The target is an archaeal KH domain-containing protein: MAFFKDKTGVSPINCIGVNGSIIFVVESGSAKKAVGQNGEKVKAISSALKKDIKIVERGKTMEDTIEKFIYPIPFNSSKVVKGTLAILLKNPEDRKKLNGNGRKTLRQLRELVKMYHQNVRSVQLL

The starting binder is a nanobody, numbered sequentially along its chain: QVQLQESGGGLVQAGGSLRLSCAKSGRGLSLNAMGWFRQAPGKEREFVAAIALLSGKTNYADSVKGRFTILRDKGMNTAYLQMNSLEPEDTAVYYCAAAQVVIGGRYDFAFWGQGTQVTVSS

Computed backbone of the complex, before any changes:
């Protein structure tokens, strides 16, 4: 946390590690400052941590955050029921894209939405 | 350190075709999109095309729809711009760009190549 702020001038809300990647969650409006001109700040963090770095702005709602994270894949609705995040995709063919790469995107999304619902343990695409 | 390198520019007659390539080198960043911009002498840089790396969804400027196609390789390390039916007004320096974040429903293209000249003669 302090390292990210030292390099970017932005205090992250959250830091999420998923298998060789780190997601830094920042407040809305802070992502451009954290990336830096020509990506200089985020490149420095990636080099120092030797990890793939992703920066995500926190949305006002869980759905806003999901929308930003999977942009531009559209979805109709989402909800959490008994620890499962269910996302109703607008186009069923997009399931393949989100399920790709060993479901890395969905694992990241599962961890990301814990900011709104701590008990989320799985993600289901409808 | 992520770097973008364009190739494939050159001189072509009107009505001809060119294919530009943009190779991403370096590691450590998860990019959301790659795209192409162009700048003609005396004009502002303008958007040409973009492709979302996760979904493959494409977006084009109206001036190039139907003539240009943006593609990516399966490894998501290279983006291509296939330019058909070229016109003298397409003459410009073409820049490859990449975005790591989405801001306000748009890609924030923060990473840029050095550009490659495309010249379309009458």
């Amino acid at each position: 946390m302090a390292f990210f702020k030292d390099k970017t001038g932005v205090s992250p809300i959250n830091c999420i590690g998923v298998n060789g990647s780190i997601i830094f969650v920042v407040e809305s409006g802070s992502a451009k400052k954290a990336v830096g001109q020509n990506g200089e700040k985020v490149k420095a963090i990636s080099s120092a941590l030797k990890k793939d770095i992703k920066i995500v702005e926190r949305g006002k709602t869980m759905e806003d955050t999901i929308e930003k994270f999977i942009y531009p894949i559209p979805f109709n609705s989402s909800k959490v029921v008994k620890g499962t995040l269910a996302i109703l995709l607008k186009n069923p063919e997009d399931r393949k894209k989100l399920n790709g790469n060993g479901r890395k995107t969905l694992r990241q999304l599962r961890e990301l939405v814990k900011m709104y619902h701590q008990n989320v343990r799985s993600v289901q695409l409808l | 350190q992520v770097q973008l390198q364009e190739s494939g520019g050159g001189l072509v007659q009107a009505g001809g075709s060119l294919r530009l390539s943009c190779a991403k080198s370096g590691r450590g960043l998860s990019l959301n999109a790659m795209g192409w911009f162009r700048q003609a002498p005396g004009k502002e840089r303008e958007f040409v095309a973009a492709i979302a790396l996760l979904s493959g969804k494409t977006n084009y400027a109206d001036s190039v729809k139907g003539r240009f196609t943006i593609l990516r390789d399966k490894g998501m390390n290279t983006a291509y711009l296939q330019m058909n039916s070229l016109e003298p007004e397409d003459t410009a320096v073409y820049y490859c760009a990449a975005a790591q974040v989405v801001i306000g429903g748009r890609y924030d293209f923060a990473f840029w190549g050095q550009g490659t000249q495309v010249t379309v003669s009458s």

All structures and binding effects here are computed, not observed in experiments.

## Positions 55 and 103

What does S55D+I103Y do to the starting design, our first template? The binder's Ser55 touches target Ile73 and makes a backbone hydrogen bond with Lys97, while its Ile103 meets target Lys32.

Predicted binding is sharply reduced, and no reliable pose emerges. Charge at 55 or bulk at 103 could be responsible.

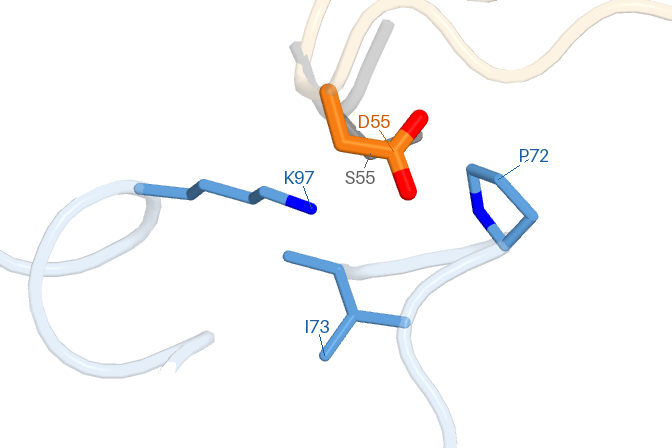
S55D near target Pro72, Ile73 and Lys97, with the old side chain gray, the new one orange and target residues blue. The close-ups each come from a single predicted structure, whose polar contacts are dashed; the text follows the consensus of the predictions, so the two can differ.

## Positions 55 and 101

How does S55W+V101F fare? It replaces the same serine, along with the CDR3 valine nestled against target Ala31, Val35 and Ile55.

The modelled interaction gets much weaker. The binder's placement is uncertain, though either ring might be too large for its site.

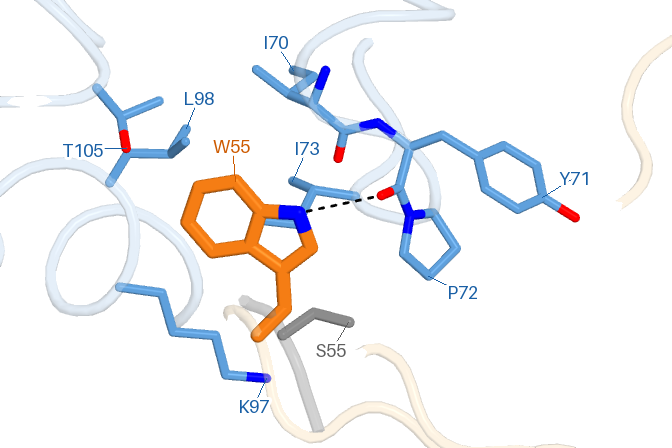
S55W beside target residues including Ile73, Lys97 and Leu98.

## Two leucines in CDR2

What about A52L+S55L, where the original alanine rests on target Pro72 and the serine on Ile73?

This pair is predicted to be strongly deleterious and has no trustworthy pose. CDR2 may lie too close to the target for larger side chains here.

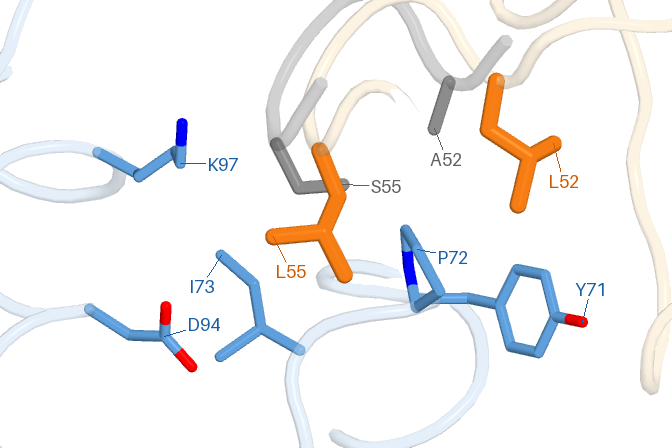
A52L+S55L with target Tyr71, Pro72, Ile73, Asp94 and Lys97.

## Positions 54 and 107

Can a ring move between loops, as in L54F+Y107L? The binder's Leu54 contacts target Ile73, and its Tyr107 lies against target Tyr71.

Predicted binding falls steeply. Without a dependable structure, crowding at 54 and lost aromatic contact at 107 are both possible causes.

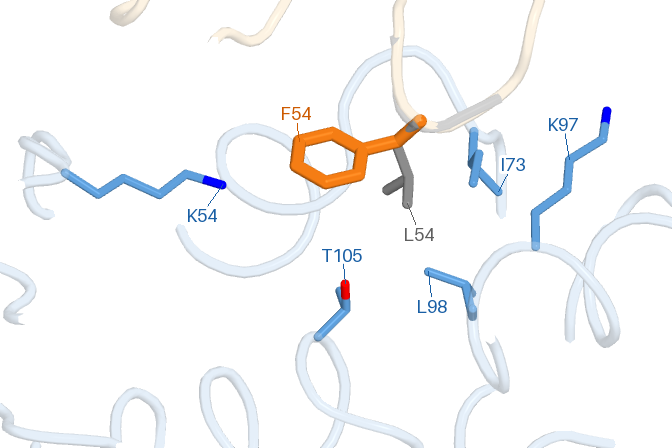
L54F, overlaid on the earlier design's pose, near target Ile73, Leu98 and Thr105.

## Positions 57 and 110

What follows from K57S+A110F? The binder's Lys57 touches target Pro72, while its Ala110 only grazes target Val35, Gly36, Asn38 and Gly39.

The modelled interaction gets weaker. The pose is too uncertain to explain why, so the starting design remains the template.

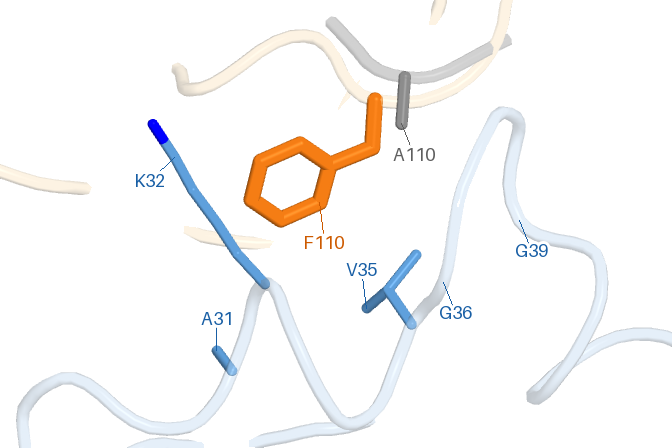
A110F beside target Ala31, Lys32, Val35, Gly36 and Gly39.

## Positions 28 and 103

What happens with G28Y+I103V? In CDR1, Gly28 hydrogen-bonds through its backbone to target Ser46, Asp52 and Ile53. In CDR3, Ile103 touches target Lys32.

Predicted binding is improved, and this variant becomes the template. Tyr28 keeps the bonds to Ser46 and Ile53, loses the one to Asp52, and settles against target Ser46, Lys50 and Lys51. Val103 merely brushes target Ala31 and Glu57. Lysine's long hydrocarbon stem suits an aromatic neighbor, so the ring is a plausible source of the gain, though the valine may contribute.

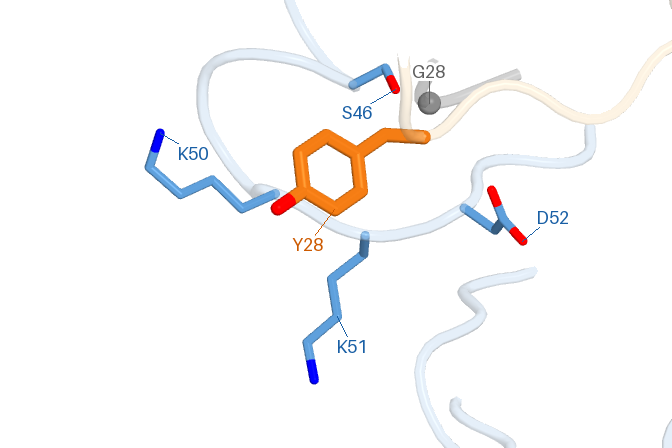
G28Y among target Ser46, Lys50, Lys51 and Asp52.

## Positions 29 and 107

How does the template take L29I+Y107L, which alters its contacts with target Val42 and Tyr71, respectively?

The combination is predicted to be deleterious. Ile29 reaches target Val42, Lys43 and Ser46, and Leu107 still touches Tyr71, but the binder's Gly105 loses its backbone hydrogen bond to that tyrosine. The ring at 107 may help hold the loop in position.

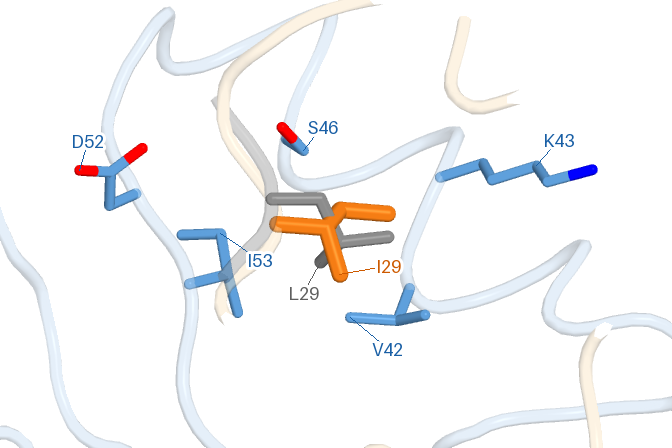
L29I near target Val42, Lys43, Ser46, Asp52 and Ile53.

## Two tyrosines in CDR3

What is the effect of D108Y+F109Y? The binder's Asp108 forms a salt bridge with target Lys32, whereas its Phe109 has no lasting target contact.

The modelled interaction gets stronger, and both mutations are carried forward. Tyr108 lies against Lys32, while Tyr109 stays out of the interface. The binder's Val103 now meets Lys32 too, and its Tyr107 hydrogen-bonds to the backbone of target Tyr71. Covering the lysine may be worth more than pairing with its charge, although Tyr109 could act indirectly.

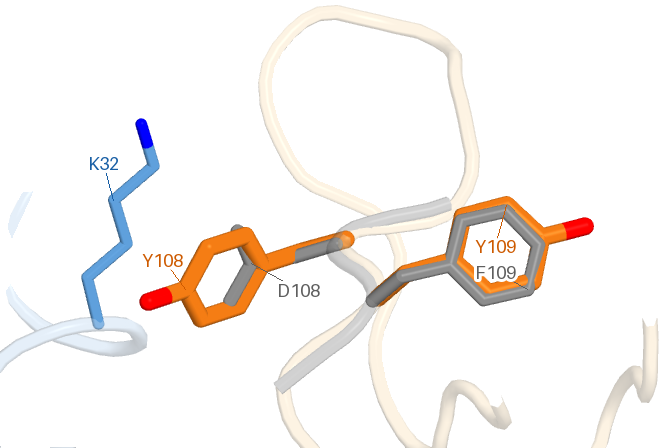
D108Y+F109Y, shown with target Lys32.

## Two acids in CDR3

Where does V102E+Y108D lead? It puts acids in place of the valine touching target Tyr71 and the tyrosine touching target Lys32.

Predicted binding is greatly reduced, leaving no credible pose. Burying glutamate against a ring could be costly, and so could giving up Tyr108.

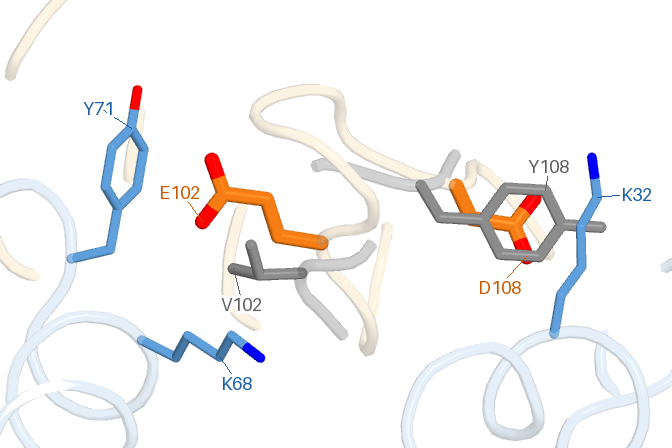
V102E+Y108D with target Lys32, Lys68 and Tyr71.

## Positions 107 and 108

What if Y107L+Y108D replaces the neighboring rings that contact target Tyr71 and Lys32?

The modelled interaction weakens. The Lys32 salt bridge returns and new backbone bonds form elsewhere, but the binder's residues 105 and 107 both lose their hydrogen bonds to Tyr71. The Gly105 bond has now disappeared in both interpretable structures containing Leu107, supporting a positioning role for Tyr107.

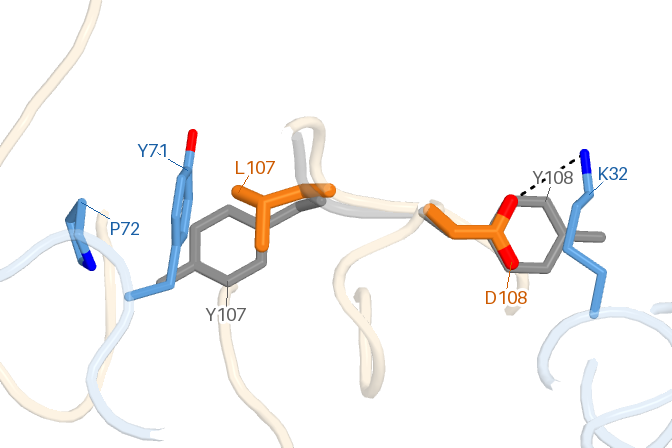
Y107L+Y108D beside target Lys32, Tyr71 and Pro72.

## Positions 29 and 100

How do the isoleucines of L29I+Q100I perform? The template's Leu29 touches target Val42 and Ile53, and its Gln100 hydrogen-bonds to the Ile53 backbone.

They are predicted to be beneficial together, giving a new template. Ile100 trades that bond for contact with target Val35 and Val42, while Ile29 spans Val42, Lys43 and Ser46. The binder's Ser30 gains a backbone bond to Ile53, although its Tyr107 loses the one to target Tyr71. Better burial of the two valines probably helps. Since L29I also appears here, its earlier setback more likely came from Y107L.

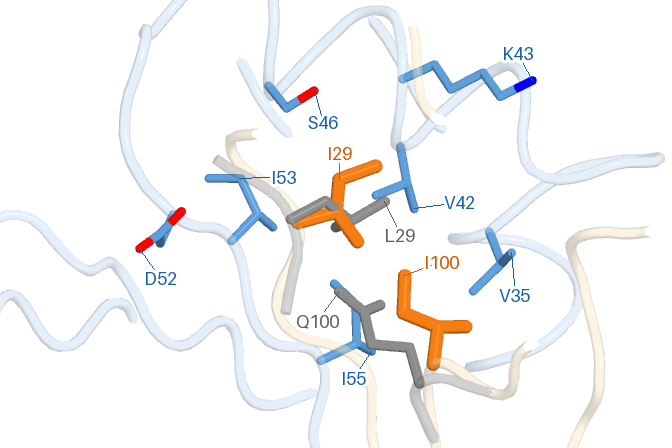
L29I+Q100I around target Val35, Val42, Lys43, Ser46 and Ile53.

## Positions 103 and 108

What comes of restoring two starting residues with V103I+Y108D? The binder's Val103 skims target Ala31, Lys32 and Glu57, and its Tyr108 covers target Lys32 and Val35.

Predicted binding is reduced. Ile103 contacts Ala31 and Lys32, and Asp108 regains the salt bridge but does not reach Val35. Every variant restoring Asp108 has lost ground, suggesting that tyrosine fits better, though this mutation is never tested alone.

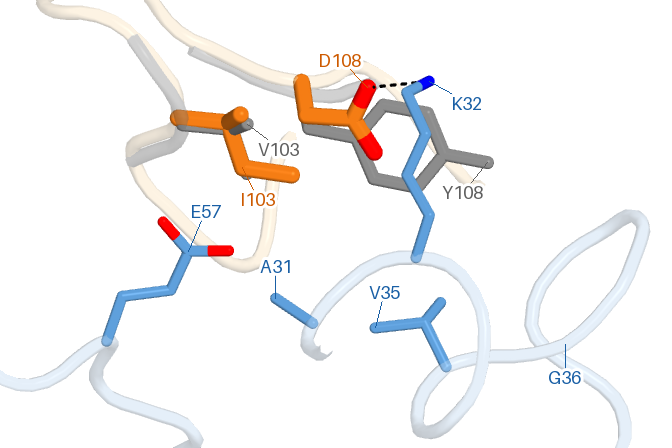
V103I+Y108D near target Ala31, Lys32, Val35 and Glu57.

## Positions 56 and 106

Does G56D+R106G matter, when the binder's Gly56 has no persistent contact and its Arg106 only brushes target Tyr71?

Predicted binding improves, and the template takes both mutations. Asp56 lightly touches target Lys97, and Gly106 stays marginal. The binder's Val102 and Val103 gain contacts with target Lys68 and Glu57, respectively. Glycine may let CDR3 settle closer, and a less positive binder may suit this lysine-rich surface, but the direct contacts explain little.

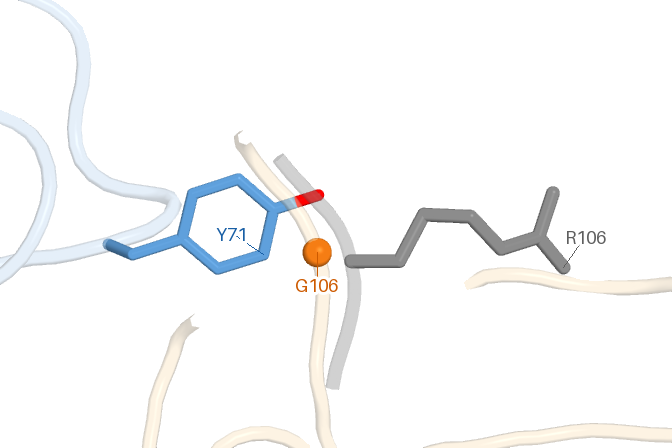
R106G next to target Tyr71.

## Positions 28 and 105

What does Y28F+G105D change? The binder's Tyr28 lies along target Lys50 and Lys51, and its Gly105 makes a backbone hydrogen bond with target Tyr71.

The pair is predicted to be about neutral, so the template stays. Phe28 keeps both lysine contacts and also touches target Ser46 and Asp52, while Asp105 loses the bond. The hydroxyl at 28 and the bond at 105 may both be dispensable, or a gain may offset a loss.

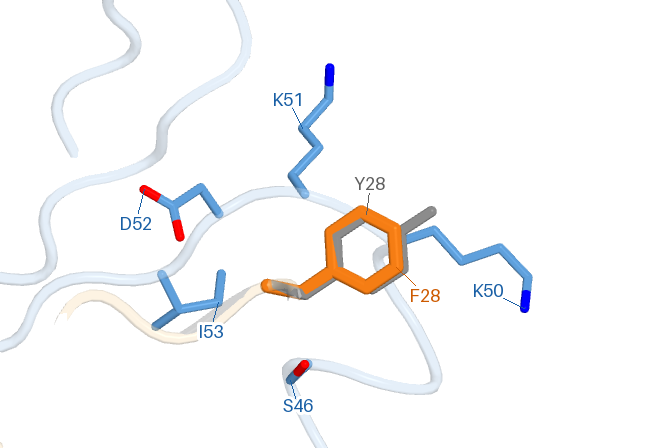
Y28F among target Ser46, Lys50, Lys51, Asp52 and Ile53.

## Positions 54 and 108

And L54W+Y108L? The template's Leu54 sits against target Ile70, Ile73 and Thr105, and its Tyr108 against target Lys32 and Val35.

The modelled interaction becomes far weaker. Trp54 additionally reaches target Leu98, but the binder's Ser55 loses contact with Ile73. Leu108 touches target Ala31 and Lys32, leaving Val35. Tryptophan may wedge CDR2 outward, consistent with the earlier Phe54 variant, though both also lose a CDR3 tyrosine.

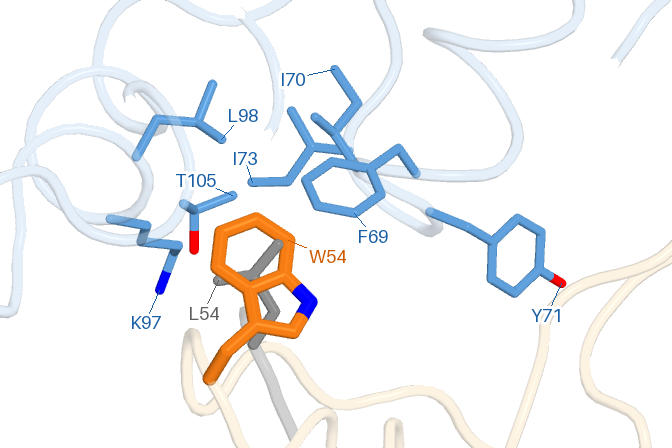
L54W amid target residues including Ile70, Ile73, Leu98 and Thr105.

## What the predictions favor

The best design carries G28Y+L29I+G56D+Q100I+I103V+R106G+D108Y+F109Y, with a confidently modelled interface and predicted binding far better than at the start.

Its sequence is: QVQLQESGGGLVQAGGSLRLSCAKSGRYISLNAMGWFRQAPGKEREFVAAIALLSDKTNYADSVKGRFTILRDKGMNTAYLQMNSLEPEDTAVYYCAAAIVVVGGGYYYAFWGQGTQVTVSS

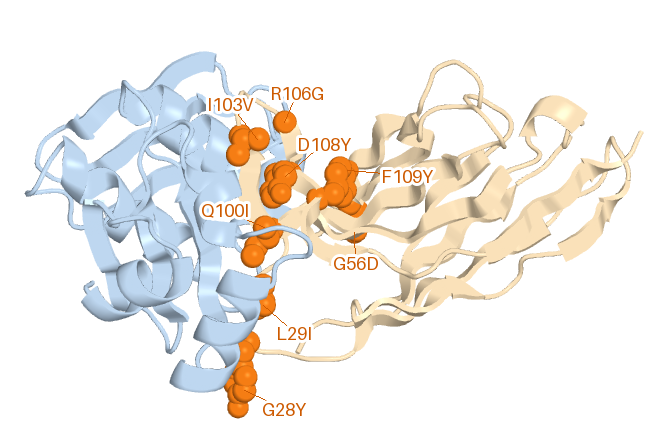
The final complex, with the target pale blue, the binder pale orange and side chains that differ from the start as orange spheres.

Because mutations came in pairs, each preference is an inference. The predictions favor aromatic rings at binder position 28, against target Lys50 and Lys51, at 107, against Tyr71, and at 108, against Lys32 and Val35. They favor branched aliphatic residues at binder positions 29 and 100–102, covering target Ala31, Val35, Val42, Ile55 and Tyr71, with the backbone of binder residues 28 and 30 bonded to target Ile53.

Against target Ile70, Pro72 and Ile73, the preferred CDR2 keeps Ala52, Leu54, Ser55 and Lys57, the last also pairing with target Asp94. At the binder's edge, Asp56 with Gly106 is favored. The predictions argue against extra bulk at binder positions 52, 54, 55, 101 and 110, acids at 55 and 102, and trading the ring at 108 for a salt bridge.